The target, a subtilisin inhibitor-like protein from Antricoccus suffuscus: MYPTVHIDHFQSPSGNLACMIIDDGSAPSSVRCDVLSHTFTPPQEPPGGCGATGFGSSIALAPGVPARFICAGDTVADPSLPVLAYGTTSVVGTFSCDSKEDGIVCADLGSGHWFRIAKASYSLN

The starting design, a 66-residue minibinder: NLPSPEMIEEFRELMHEFNDQVEQAEKEFDEQGVSQEEQQEFIQDFQREKQKEYAERFREILKKYA

Co-folded model of the target and the binder:
């Protein structure tokens, strides 16, 4: 059994990844992770694009929607965030994020959609 | 409707298994010295195949705890 915590806004031990989970009724439920520095090539930006915001550094889940990169001109990263230690899982509502040295995996346990975000690669489902 | 500790552990174990396979594939391609573009294409294909398998196994866990 692995350690489980219940924090909704956290960073990886290196500080290169940060995630925010919203599931408290204040806004539509989601989990978003940002990577500050990455070597992977992001997917092609959708037509109409992100305008003045950015693309390629943020992946999100929402209920019933497959994981996808999103447009983001802001960041959820903050050096004061609690660290989600490697080998630890954070569960908030139906969302679960697992921290490993090679990246973070977040899943919506209600729908079975998930993503992995890391410096060198990503997975979308 | 909050997931149980048992359900969380099953999902966590499944995701650890998936991530380990991707990491292993990345190491093998890196050792072969292929270009980064070629490696990225192979890794995306590998992940796509594994995602189909793991998505089905996720759905089985959801049904088990429904």
């Amino acid at each position: 059994m692995y350690p489980t915590v219940h924090i909704d806004h956290f960073q990886s031990p290196s500080g290169n990844l940060a995630c925010m989970i919203i599931d408290d009724g204040s806004a539509p439920s989601s989990v978003r992770c940002d990577v500050l520095s990455h070597t992977f090539t992001p997917p092609q930006e959708p037509p109409g694009g992100c305008g003045a915001t950015g693309f390629g550094s943020s992946i999100a889940l929402a209920p019933g929607v497959p994981a996808r990169f999103i447009c983001a001109g802001d960041t959820v990263a903050d050096p004061s965030l609690p660290v989600l230690a490697y080998g630890t899982t954070s569960v908030v509502g139906t969302f679960s994020c697992d921290s490993k040295e090679d990246g973070i995996v977040c899943a919506d346990l209600g729908s079975g959609h998930w993503f992995r975000i890391a410096k060198a690669s990503y997975s979308l489902n | 409707n909050l997931p149980s500790p048992e359900m969380i552990e099953e999902f966590r174990e499944l995701m650890h298994e998936f991530n380990d396979q991707v990491e292993q594939a990345e190491k093998e391609f890196d050792e072969q010295g292929v270009s980064q573009e070629e490696q990225q294409e192979f890794i995306q294909d590998f992940q796509r195949e594994k995602q189909k398998e793991y998505a089905e196994r996720f759905r089985e866990i959801l049904k088990k705890y429904a």

The binder lays two helices against a site made of strands and loops. The first helix covers the target's Val91, Val105, Leu109 and Trp114 and meets its charged Asp98, Lys100 and Arg116. The second runs alongside the target's Tyr122, Ser123 and Leu124. All structures and effects on binding described here come from computational prediction, not measurement.

## Candidate 1: positions 11 and 15

We begin with two mutations in the first helix, phenylalanine 11 to tyrosine and methionine 15 to phenylalanine. Phe11 rests on the target's Leu109, and Met15 on its Val105 and Trp114. The double mutant should bind less avidly than the running best, our starting design. No reliable pose emerges. The added hydroxyl or the rigid ring may fit this nonpolar patch poorly, but we cannot say which.

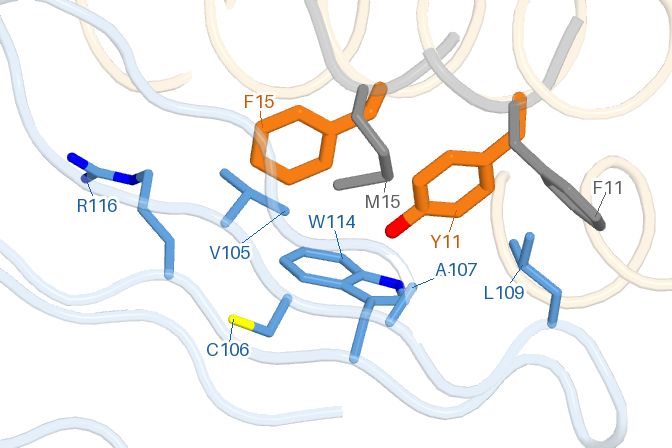
Phenylalanine 11 to tyrosine and methionine 15 to phenylalanine near the target's Val105, Leu109 and Trp114, with old side chains gray, new ones orange and target residues blue. The close-ups each come from a single predicted structure, whose polar contacts are dashed; the text counts only contacts that most of the models share.

## Candidate 2: position 47

Glutamine 47 to aspartate alters a second-helix residue that hydrogen-bonds to the target's Arg116, Ser123 and Tyr122 backbone. This mutation is predicted to yield a binder equivalent to the running best, which stays in place. The shorter Asp47 keeps only Ser123 as a partner, and the binder's Glu26 loses its salt bridge to the target's Arg116. Those lost links appear dispensable.

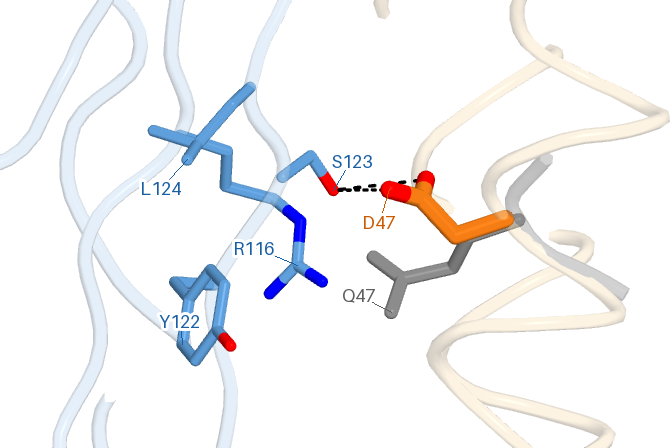
Glutamine 47 to aspartate beside the target's Arg116, Tyr122 and Ser123.

## Candidate 3: position 19

In the first helix, Asn19 leans on the target's Arg116. Here is the predicted takeaway for asparagine 19 to histidine: binding holds steady, so the running best is unchanged. The ring also reaches the target's Lys100 and Val105. Touching more surface need not bring a gain.

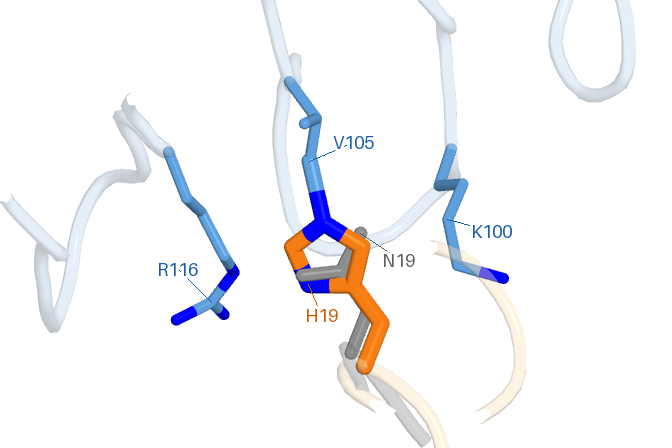
Asparagine 19 to histidine with the target's Lys100, Val105 and Arg116.

## Candidate 4: positions 47 and 62

Glutamine 47 to aspartate returns, paired with leucine 62 to lysine. Gln47 has the hydrogen bonds just described, while Leu62, late in the second helix, only grazes the target's loop from Leu109 to Gly112. The computed call is much better, and this becomes the running best.

Lys62 hydrogen-bonds to the backbone of the target's Gly110, and Asp47 to that of its Leu124. The binder's Gln40 switches from the target's Thr41 backbone to its Tyr122 backbone, and the binder's Glu23 gains a salt bridge to the target's Lys100. Since aspartate alone changes little, lysine probably matters, by itself or in combination. Its long, amine-tipped chain suits a loop with exposed carbonyls.

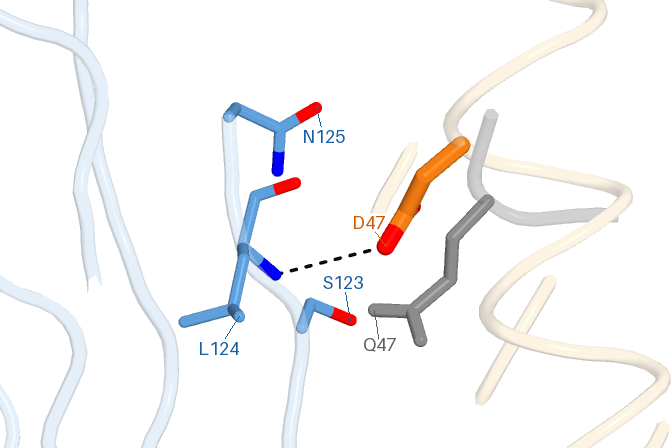
Glutamine 47 to aspartate by the target's Ser123, Leu124 and Asn125, with the old binder superimposed on the new pose.

## Candidate 5: position 26

Glutamate 26 to tryptophan replaces a first-helix residue that hydrogen-bonds to the target's Ser121. The thing to know is that it is expected to weaken the interaction greatly. The model cannot place this binder with confidence. A bulky indole is probably a poor substitute for a carboxylate at this polar spot.

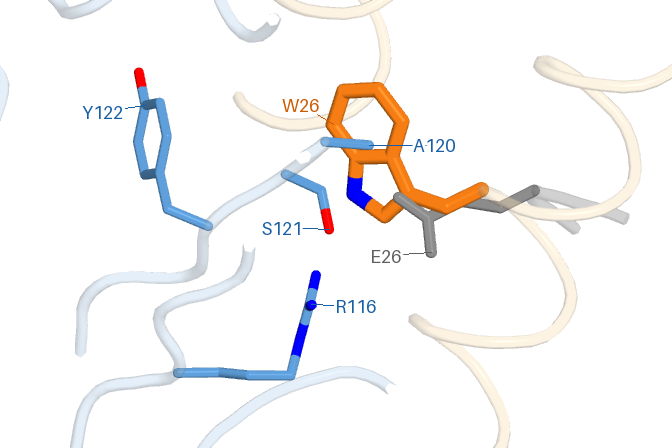
Glutamate 26 to tryptophan near the target's Arg116 and Ser121.

## Candidate 6: positions 11 and 62

Next come phenylalanine 11 to leucine and lysine 62 to leucine. Phe11 now sits against the target's Ala107, Leu109 and Gly112, and Lys62 bonds to its Gly110 backbone. In this variant, the modelled interaction is severely weakened, and the pose is uncertain. Leucine offers less surface than phenylalanine and lacks lysine's amine, so either loss could be responsible.

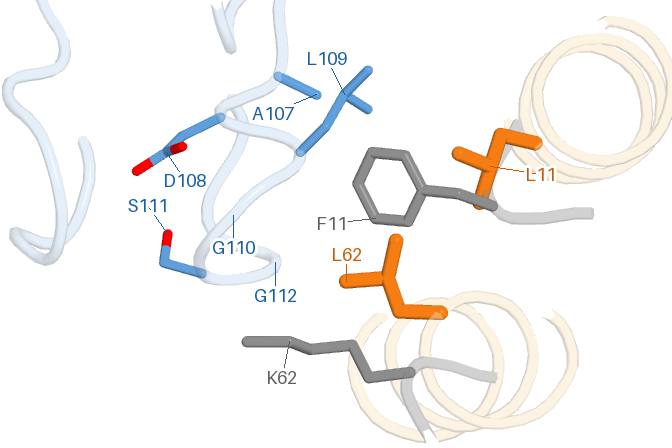
Phenylalanine 11 to leucine and lysine 62 to leucine along the target's Ala107 to Gly112.

## Candidate 7: positions 36 and 62

Glutamine 36 to arginine accompanies lysine 62 to tyrosine. Gln36, early in the second helix, brushes the target's Thr39, Phe40 and Ala120, while Lys62 holds its Gly110 backbone. This mutant should bind far less avidly than the running best. It has no dependable pose. Losing the lysine is again a plausible cause, though the arginine may contribute.

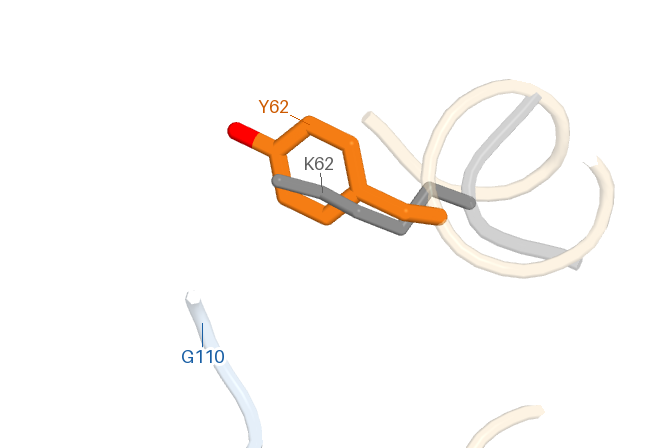
Lysine 62 to tyrosine near the target's Gly110, with the variant overlaid on the earlier design's pose.

## Candidate 8: position 47

Aspartate 47 to asparagine removes the charge from the residue bonded to the target's Leu124 backbone. The mutation is predicted to yield a much looser binder. Asn47 retains that hydrogen bond, so the contacts do not explain the drop. Perhaps a carboxylate is the stronger acceptor for a backbone NH in this pose.

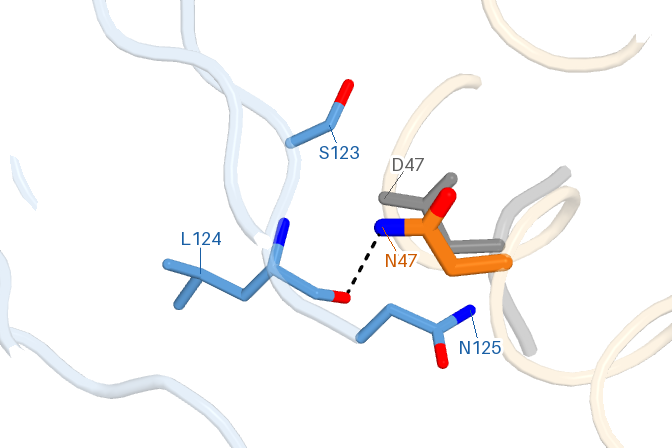
Aspartate 47 to asparagine beside the target's Ser123, Leu124 and Asn125.

## Candidate 9: positions 11 and 36

Consider phenylalanine 11 to methionine with glutamine 36 to tyrosine. Phe11 covers the target's Ala107, Leu109 and Gly112, and Gln36 lies lightly by its Thr39, Phe40 and Ala120. The computed takeaway is that binding deteriorates sharply. No convincing pose is found. Methionine lacks a flat ring and tyrosine adds bulk, but their effects cannot be separated.

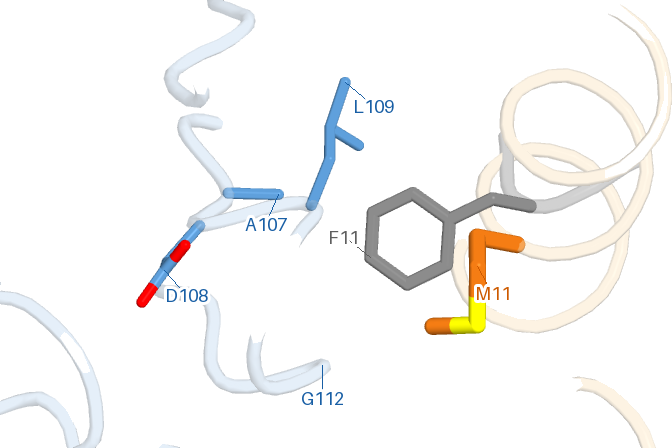
Phenylalanine 11 to methionine near the target's Ala107, Leu109 and Gly112.

## Candidate 10: position 36

Glutamine 36 to phenylalanine changes only the residue skimming the target's Thr39, Phe40 and Ala120. The predicted call is much worse, again without a trustworthy pose. Such light contact hardly explains the result. With arginine and tyrosine also appearing in poor candidates, we might infer that larger side chains fit badly here.

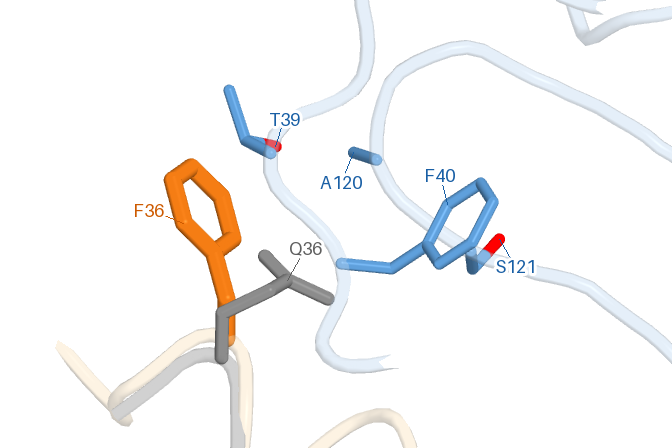
Glutamine 36 to phenylalanine by the target's Thr39, Phe40 and Ala120.

## Candidate 11: position 19

Asn19 now touches the target's Trp114 and hydrogen-bonds to its Arg116. The point about asparagine 19 to methionine is that it should weaken the interaction. Met19 lies against the target's Val105 and Trp114 but gives up the hydrogen bond. Since histidine is tolerated in the starting design, this position seems to prefer polar side chains.

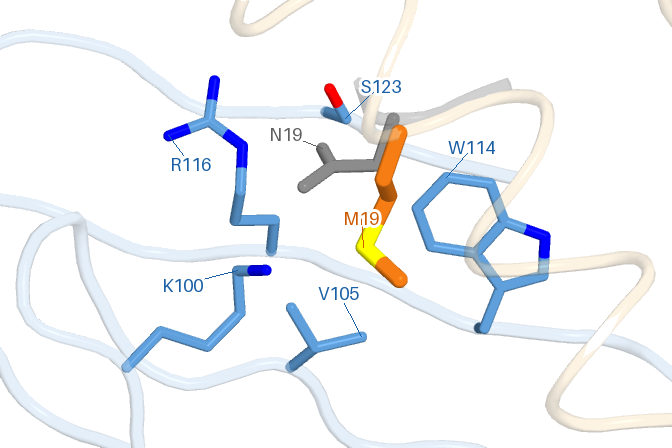
Asparagine 19 to methionine among the target's Val105, Trp114 and Arg116.

## Candidate 12: position 3

Proline 3 to leucine changes a residue in the binder's opening loop that contacts the target's Leu109. In this variant, the predicted interaction is preserved, and the running best stands. Leu3 adds the target's Thr94, but the binder's Leu2 leaves the target's Gly93 and its Met15 leaves the target's Val105. Gains and losses may cancel.

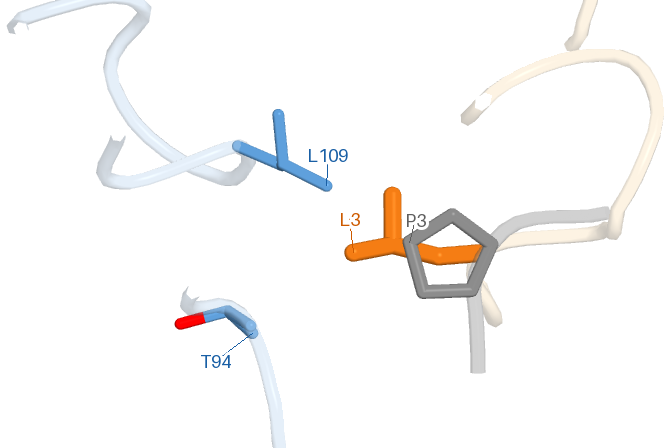
Proline 3 to leucine next to the target's Thr94 and Leu109.

## Candidate 13: position 40

Glutamine 40 to valine replaces a second-helix residue that rests on the target's Tyr122 and bonds to its backbone. The mutant should bind far less avidly than the running best. Its placement is uncertain. Valine is short, has no side-chain hydrogen bonding and favors helices less, any of which could matter.

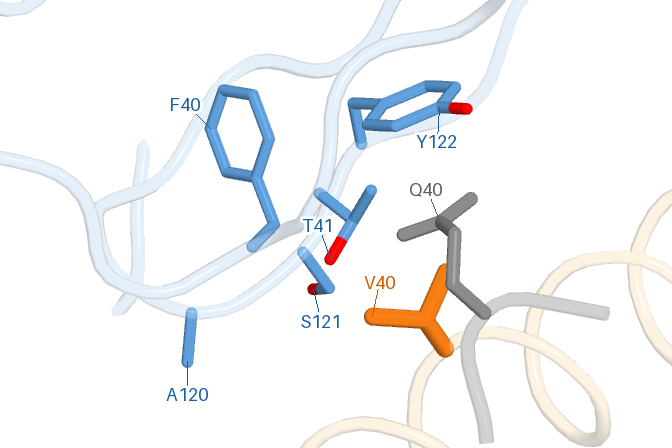
Glutamine 40 to valine near the target's Ser121 and Tyr122.

## Candidate 14: position 18

Phenylalanine 18 to histidine alters a first-helix residue that now makes only glancing contact with the target's Trp114. The mutation is predicted to yield a much tighter binder, and we carry it forward. His18 settles against Trp114, and the binder's Gln44 gains contact with the target's Tyr122. The binder's His16 trades a hydrogen bond to the target's Asp98 for one to its Lys100. A smaller, more polar ring may let the helices seat better.

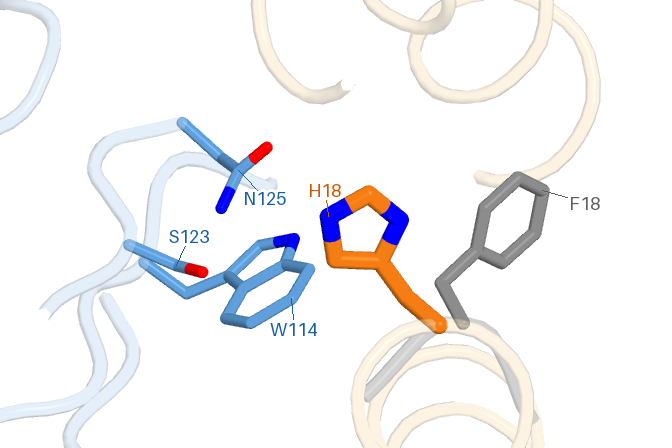
Phenylalanine 18 to histidine with the target's Trp114, Ser123 and Asn125.

## Candidate 15: position 11

Phenylalanine 11 to alanine removes a ring lying against the target's Ala107, Leu109, Gly112 and Trp114. The modelled takeaway is that binding deteriorates. Ala11 scarcely reaches Leu109, and the binder's Ile8 and Phe58 lose contacts with the same target loop. This isolated mutation suggests that the ring fills the patch and supports its neighbors.

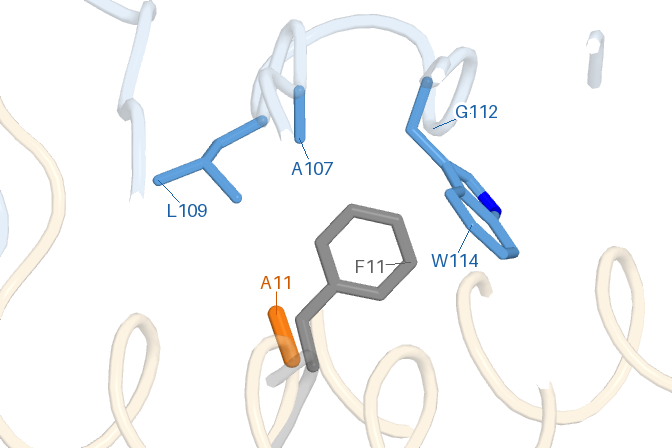
Phenylalanine 11 to alanine opposite the target's Ala107, Leu109, Gly112 and Trp114.

## Candidate 16: position 12

Arg12, in the first helix, forms a salt bridge with the target's Asp98, hydrogen-bonds to its Thr89 and touches its Tyr2. For arginine 12 to asparagine, the computed call is much worse. Asn12 only grazes the target's Thr89, Ser96 and Asp98. The binder's His16 picks up Tyr2 and Asp98, but apparently cannot replace arginine's reach and charge.

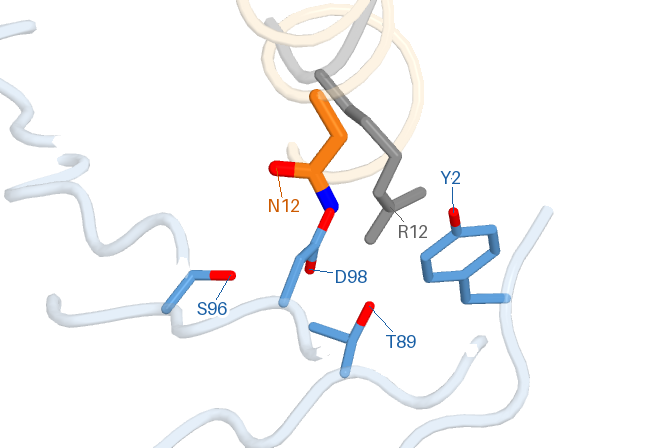
Arginine 12 to asparagine facing the target's Tyr2, Thr89 and Asp98.

## Candidate 17: position 54

Tyr54, in the second helix, presses on the target's Trp114. What to know about tyrosine 54 to asparagine is that it should strengthen the interaction, making this the running best. Asn54 hardly touches the target's Trp114 and Asn125, and the binder's His16 loses its bond to the target's Lys100. The contacts do not account for the gain, though relief of crowding around Trp114 is possible.

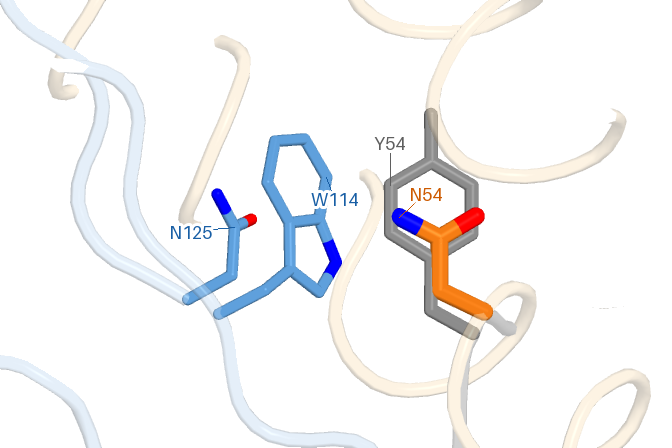
Tyrosine 54 to asparagine near the target's Trp114 and Asn125.

## Candidate 18: positions 2 and 18

Leucine 2 to serine comes with histidine 18 to threonine. Leu2, in the opening loop, touches the target's Gly93, and His18 its Trp114. In this variant, the predicted interaction is greatly weakened. Ser2 makes no lasting contact, while Thr18 still meets Trp114. The binder's Gln36 also lets go of the target's Thr39 and Ala120. Losing either the leucine or the ring could be the cause.

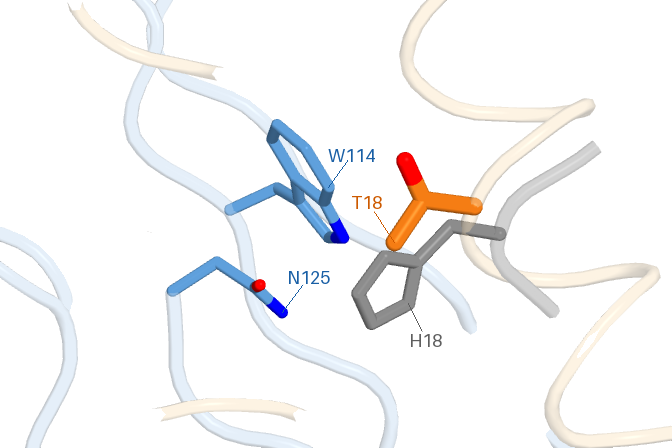
Histidine 18 to threonine beside the target's Trp114 and Asn125.

## What the target favors

The best design overall is candidate 17: NLPSPEMIEEFRELMHEHNDQVEQAEKEFDEQGVSQEEQQEFIQDFDREKQKENAERFREIKKKYA

It carries phenylalanine 18 to histidine, glutamine 47 to aspartate, tyrosine 54 to asparagine and leucine 62 to lysine. It is predicted to bind far better than the starting design, with a confidently modelled interface.

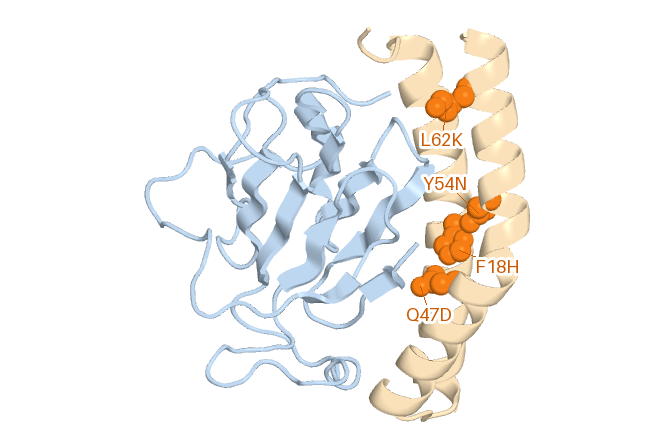
The final complex, with the target pale blue, the binder pale orange and side chains that differ from the start as orange spheres.

The predictions favor a nonpolar core, with the binder's Phe11, Met15 and Phe58 covering the target's Val105, Ala107, Leu109 and Trp114, and a long positive side chain, Arg12, reaching the target's Asp98. Beside the target's Trp114, they prefer modest polar residues: histidine at binder position 18 and asparagine at 19 and 54.

Around that core, they favor hydrogen bonds, many to the target's backbone. The binder's Gln36 pairs with the target's Ala120, Gln40 with Tyr122, Asp47 with Leu124 and Lys62 with Gly110, while its Glu26 bonds to the target's Ser121. They disfavor shrinking binder positions 11 or 12, neutralizing Asp47, and placing hydrophobic side chains at 19, 26, 36 or 40.